The target is a glyoxalase superfamily protein from Actinomycetes.

Target sequence: MSAEDRPHAEEVVPILRVRDAGVAVRWYARLGFVQQWEHRFEPGFPVFTEVARGRVRLYLSEHEGDARPDTLVYLRVADVDAVAAEFGVHPEQAPWGPELELRDPDGNRLRVGPVGA

Starting nanobody, numbered sequentially along its chain: EVQLLESGGGEVQPGGSLRLSCAASGFTLSDDYMSWYRQAPGKQREWVSVIFLSGRTYYAESVKGRFTISRDNAKNTLYLQMSSLRAEDTAVYYCARYSRYFPGFKVDSWGQGTLVTVKP

Predicted starting complex, target first:
Amino acid sequence: MSAEDRPHAEEVVPILRVRDAGVAVRWYARLGFVQQWEHRFEPGFPVFTEVARGRVRLYLSEHEGDARPDTLVYLRVADVDAVAAEFGVHPEQAPWGPELELRDPDGNRLRVGPVGA
Amino acid sequence: EVQLLESGGGEVQPGGSLRLSCAASGFTLSDDYMSWYRQAPGKQREWVSVIFLSGRTYYAESVKGRFTISRDNAKNTLYLQMSSLRAEDTAVYYCARYSRYFPGFKVDSWGQGTLVTVKP
Repeated sequence: MSAEDRPHAEEVVPILRVRDAGVAVRWYARLGFVQQWEHRFEPGFPVFTEVARGRVRLYLSEHEGDARPDTLVYLRVADVDAVAAEFGVHPEQAPWGPELELRDPDGNRLRVGPVGA
Repeated sequence: EVQLLESGGGEVQPGGSLRLSCAASGFTLSDDYMSWYRQAPGKQREWVSVIFLSGRTYYAESVKGRFTISRDNAKNTLYLQMSSLRAEDTAVYYCARYSRYFPGFKVDSWGQGTLVTVKP
């Protein structure tokens, strides 16, 4: 049975704490993430939103208590050098390939490395 | 079992003050977003104020500067201090607890309500 015959794939979606969803969405756009939707329960309430890069999804939450600040996520990408160029950083060489670490505007850490074999 | 019990309602003259209380049981009040809502006769229930886990507060535009939400964690009690009351504040006031509901929060518990009447 091929992957196309499965109507849904189970997935894990990290939730990252952000202070301002608009600022965060613009920052994640530099990593190729596109906002999919947002939710606000009442006027003035915190936003909860999804950003996606292909099949990779993240939730960004302004809600206190959803996630702690300074969360670390490992992101595997096809082209680590493209990410490095966008952010003006130099990857370090680890035994598994080039790797870099970014901080979003809220202090969440994205460690970025290559897709595996 | 989660329970919310409001008290402190009554009749008041325009310009007067009242303090509403909401005694919570079955959960720790400071672990959840807590809110006040109200429902005037013939109208839909409307949000009044919320207190966040950090203690940050937000208010509906119609009550800003006149109402203050607060809590006493030792007593597990939520408060609404109302001042400069107006006829349009006449309503049944409800305490509400939010719970996690993807994608966000929703009210999962309501109190029975306490009536506030501001005389014309």

All structures and outcomes here are computed predictions, untested by experiment.

Can F105S be regarded as beneficial for engaging the target? No, it is predicted to be detrimental. This substitution in the binder's CDR3 trades an aromatic ring for a small polar group. Neither design docks convincingly, so contacts cannot explain the decline. The starting design remains the reference, the best so far, on which the next variant is built.

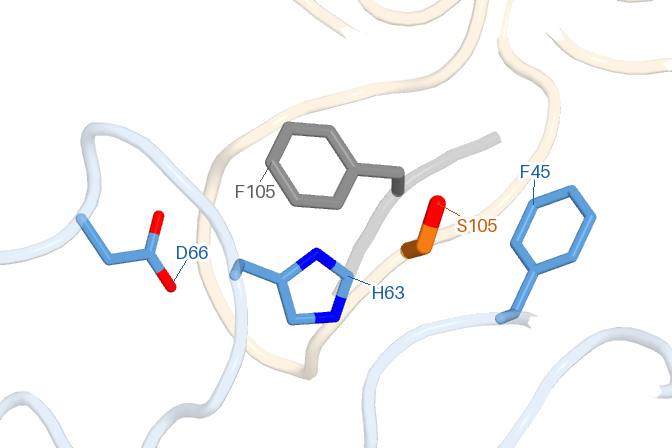
F105S is shown near target F45, H63 and D66, with the old side chain gray, the new one orange and target residues blue. The close-ups each come from a single predicted structure, whose polar contacts are dashed; the text counts only contacts that most of the models share.

What's the verdict on Y58N? Favourable: predicted binding improves. The nanobody now settles into a defined position, with N58 in CDR2 hydrogen-bonding to the backbone of target G44. A short amide probably fits against this glycine-containing loop more easily than a tyrosine ring. This variant becomes the reference.

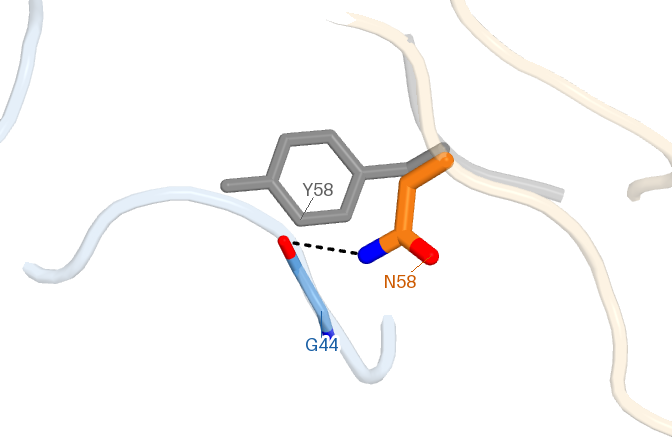
Y58N is shown with target G44.

Judge the Y33R and S54F variant: does binding drop? Yes, it is predicted to drop sharply, and no reliable placement remains. In the reference, Y33 in CDR1 rests on target P46 and hydrogen-bonds to H63 and the E64 backbone, while S54 in CDR2 bonds to target E64 through both backbone and side chain. Losing either the ring or the serine hydroxyl could unsettle this network.

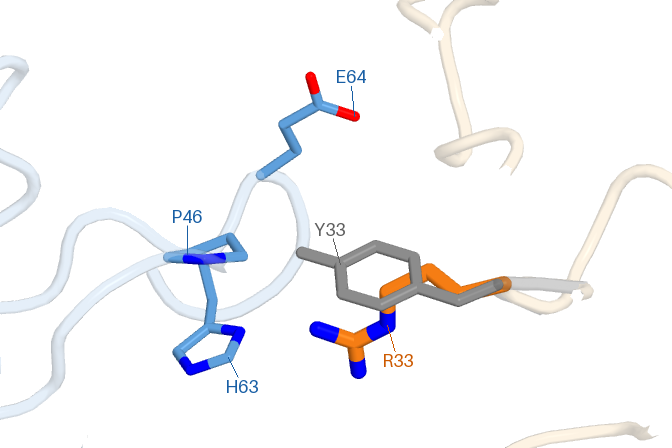
Y33R is overlaid on the reference pose beside target P46, H63 and E64.

Rate F52A with L105 replacing F105 (F105L): helps, hurts, or neutral? The pair helps in the model. In CDR2, F52 lies against target F45 and P46, whereas A52 only grazes target E64. Binder L105 keeps the contact with target H63 and adds F41 and F45. Target H63 also gains a contact with binder R100 but loses its hydrogen bond to binder Y33. Less bulk may let the loops seat differently, though neither substitution is tested alone. Both enter the reference.

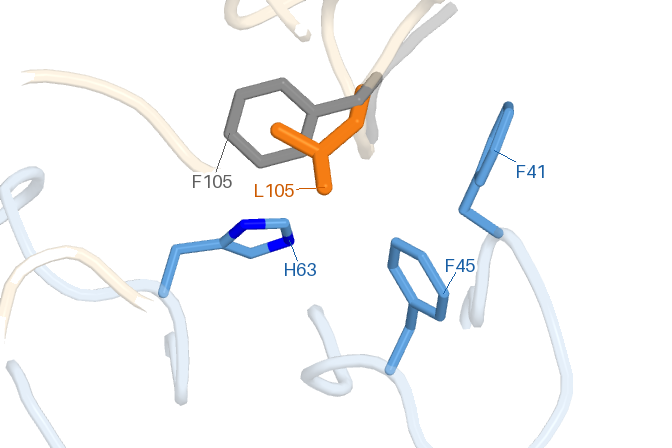
F105L is shown with target F41, F45 and H63.

Can A52L, Y98H and K106E together be considered beneficial? No, they are computed to be detrimental. L52 presses more closely on target E64, H98 in CDR3 retains target F41 and F45, and E106 newly reaches target F41. Despite further gains elsewhere, binder R100 loses its salt bridge to target D66, and binder P103 leaves target W37 and F48. Those losses may outweigh the additions.

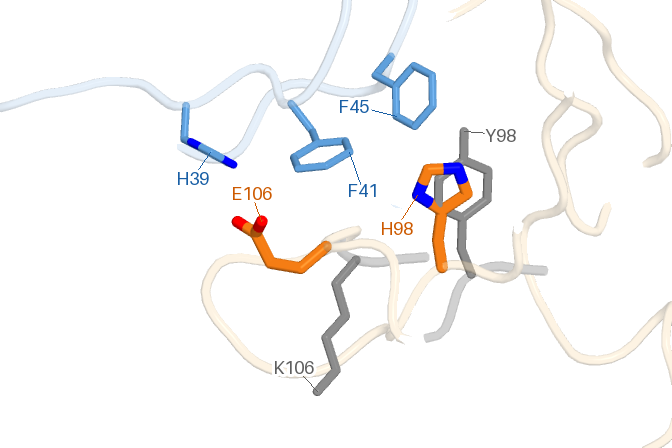
Y98H and K106E are shown with target H39, F41 and F45.

What's the verdict on N58L, R100Y and F102W? Unfavourable, with much weaker predicted binding and no dependable docking. Leucine cannot reproduce the N58 side-chain bond to target G44, and tyrosine lacks the charge that pairs R100 with target D66. Tryptophan may also crowd the spot where F102 meets target W37, F48 and Y59. Any of these could contribute.

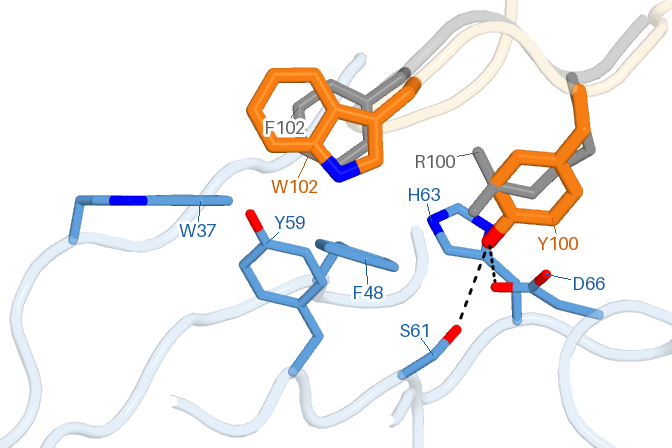
R100Y and F102W are shown with target W37, F48, Y59, S61, H63 and D66.

Judge the L105W variant: does binding drop? Yes, modelled binding drops steeply. Tryptophan touches target P46 and hydrogen-bonds to H63, but gives up leucine's contacts with target F41 and F45. Binder L53 also loses its hold on target E64. The indole may be too large to sit against the two phenylalanines.

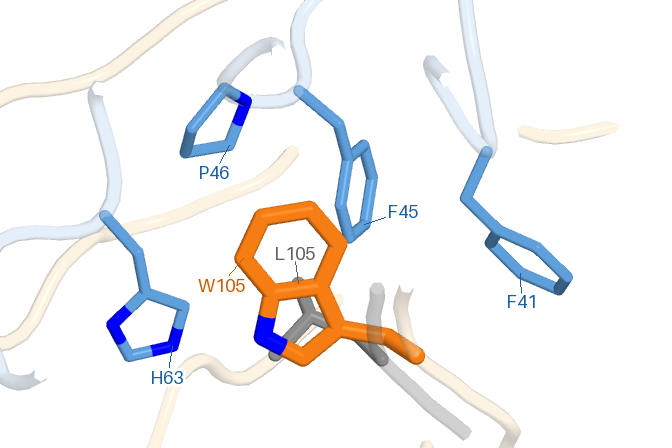
L105W is shown with target F41, F45, P46 and H63.

Rate K106E alone: helps, hurts, or neutral? It hurts predicted binding. Neither side chain contacts the target consistently, and neighbouring binder V107 gains a contact with target F41, so the contacts leave this unexplained. One possibility is that extra negative charge suits a site bearing E42, E62, E64 and D66 poorly.

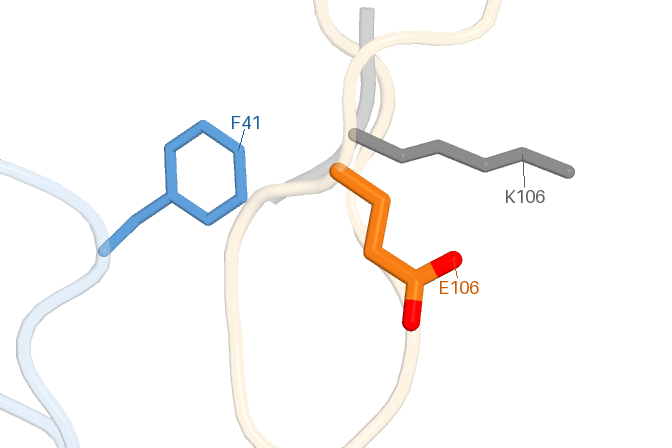
K106E is shown with target F41.

Can D32Y, Y98H and V107I be regarded as beneficial? No, together they are predicted to be inconsequential, and the reference stands. Binder position 32 makes no lasting contact either way, H98 keeps target F41 and F45, and I107 gains target F41. Binder L105 adds target P46, but R100 loses target H63 and D66, and P103 loses target W37. Gains and losses may roughly cancel.

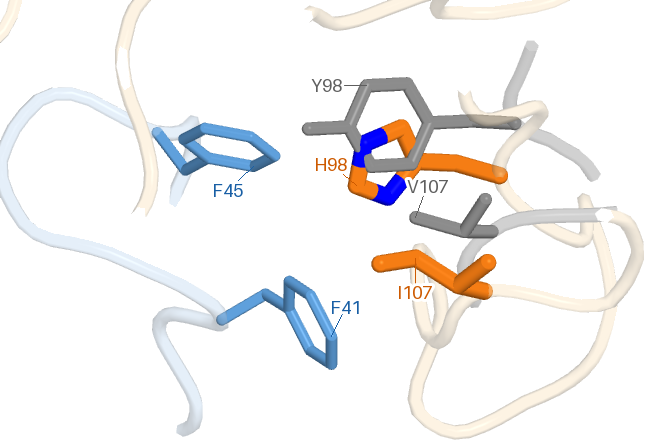
Y98H and V107I are shown with target F41 and F45.

What's the verdict on D31S, N58Y and Y98H? Strongly unfavourable for computed binding, and the placement becomes uncertain. Binder D31 has no stable contact to lose, and Y98H, beside target F41 and F45, is tolerated in the previous combination. Suspicion therefore falls on restoring Y58, which removes the amide that bonds to target G44.

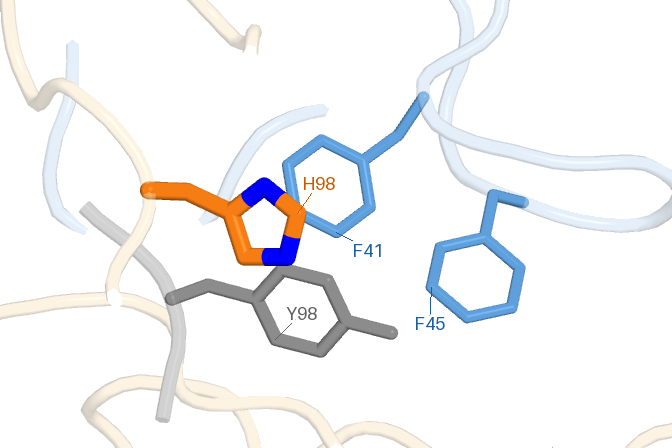
Y98H is shown with target F41 and F45.

Judge the Y33L, L53H and N58R variant: does binding drop? Yes, it is expected to fall a long way, with no trustworthy complex to inspect. In the reference, binder Y33 contacts target P46, both Y33 and L53 hydrogen-bond to target E64, and N58 bonds to target G44. The variant alters the grip on both target loops at once, so the cause cannot be isolated.

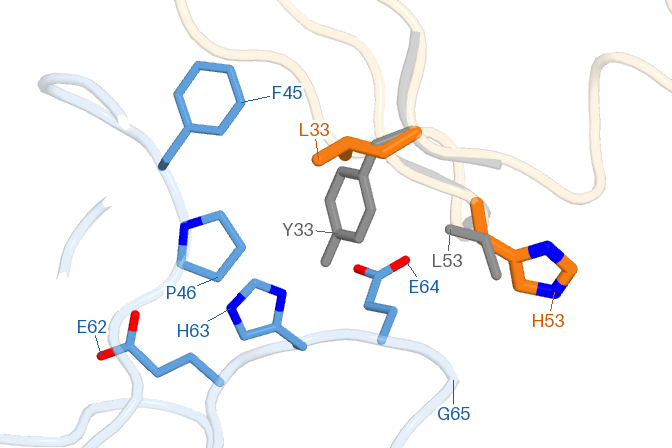
Y33L and L53H are overlaid on the reference pose beside target F45, P46 and E62 through G65.

Rate A52K: helps, hurts, or neutral? It hurts in the model. Lysine lies against target E64, which alanine only brushes, but forms no salt bridge, and binder R56 loses its own bridge to that glutamate. A long side chain may crowd this position, consistent with the variants carrying phenylalanine or leucine here.

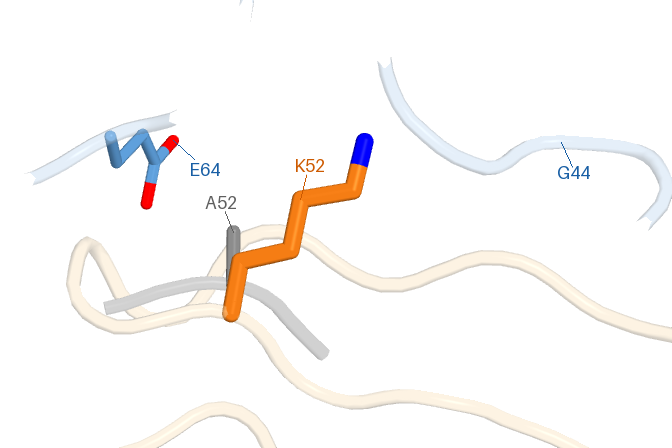
A52K is shown with target G44 and E64.

Can L53P, Y98L and L105F be counted as beneficial? Yes, the predicted benefit is large, and all three enter the reference. P53 still touches target E64, without leucine's backbone hydrogen bond, and L98 keeps target F45 while releasing F41. F105 covers target F41, F45 and H63, as leucine does, and adds P46. Binder Y37 gains packing against target E42 and binder R100 a hydrogen bond to target H63, although the R56 salt bridge disappears.

Earlier, alongside binder F52 and Y98, F105 reaches only target H63. Smaller neighbours may now make room for its ring, but no single substitution can take the credit.

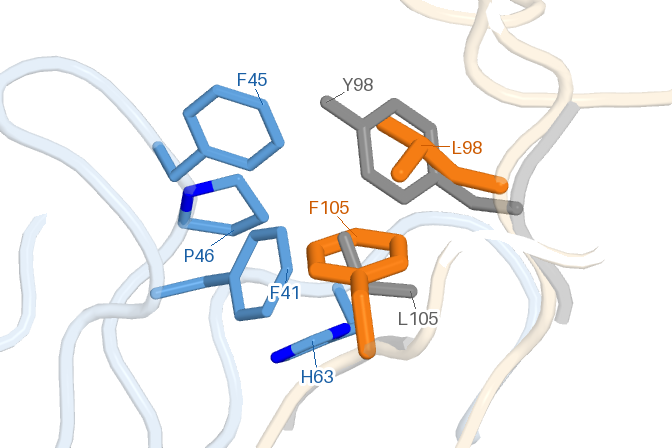
L105F and Y98L are shown with target F41, F45, P46 and H63.

What's the verdict on N58R with G104R? Unfavourable: predicted binding is far weaker, and docking is unresolved. In the reference, N58 fits against target G44, while G104 in CDR3 skims target H39 and H63. Either spot may lack room for arginine, however attractive its charge seems for an acidic site.

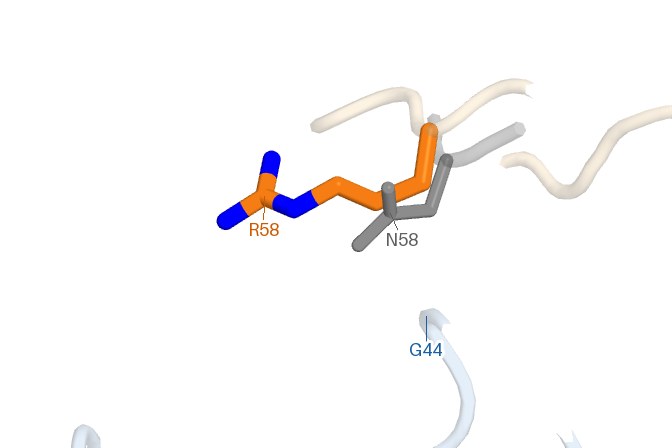
N58R is shown with target G44.

Judge the R56F, N58Q and L98V variant: does binding drop? Yes, computed binding drops heavily. Binder position 56 moves from grazing target E64 to touching G44, and V98 contacts target F41 as well as F45. Q58 stays against target G44 but loses the hydrogen bond, perhaps because its amide extends too far. Binder Y33 also trades target E64 for F45, which binder W47 no longer touches. The new packing apparently fails to compensate.

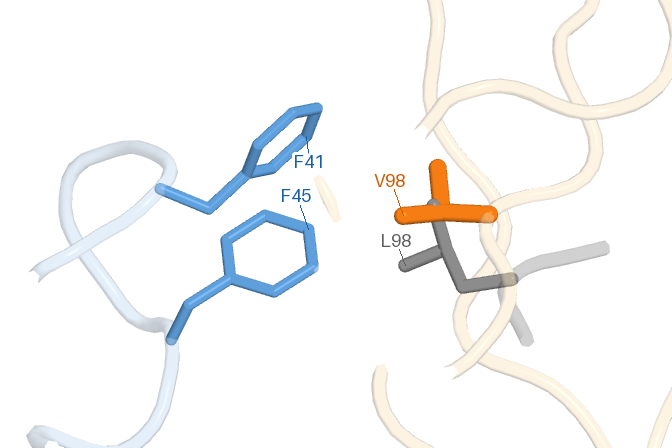
L98V is shown with target F41 and F45.

Rate R100Y alone: helps, hurts, or neutral? It hurts modelled binding. Tyrosine still lies against target H63 and D66, but loses arginine's hydrogen bond to the former, salt bridge to the latter and contact with target F48. Binder R56 regains its bridge to target E64, seemingly too little to offset this.

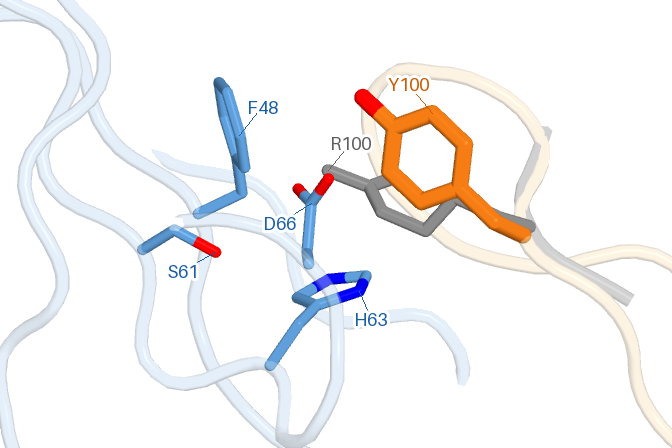
R100Y is shown with target F48, S61, H63 and D66.

The best design overall carries F52A, L53P, Y58N and Y98L, with position 105 back at its original phenylalanine. It ranks far above the start, and its interface is predicted with moderate confidence.

Final sequence: EVQLLESGGGEVQPGGSLRLSCAASGFTLSDDYMSWYRQAPGKQREWVSVIAPSGRTNYAESVKGRFTISRDNAKNTLYLQMSSLRAEDTAVYYCARLSRYFPGFKVDSWGQGTLVTVKP

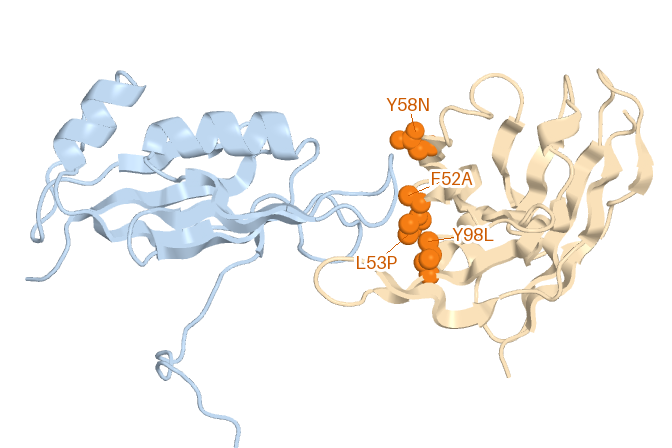
The final complex shows the target in pale blue and the binder in pale orange, with side chains that differ from the start as orange spheres.

The predictions favour a binder that covers the target's aromatic residues and anchors its loops with polar bonds. Binder F102 and P103 supply rings for the target patch around W37 and F48, while the hydrophobic W47, V50, L98 and F105 gather around target F45. The polar anchors are a short amide at 58 for the target G44 backbone, arginine at 100 for target H63 and D66, Y33 and S54 for target E64, and framework Y37 for target E42.

The predictions also favour keeping binder position 52 small, and avoiding serine or tryptophan at 105, glutamate at 106 and tyrosine at 100. Every variant that replaces N58 fares far worse, though always alongside other substitutions. Added packing that displaces an existing polar anchor is generally predicted to be a poor trade.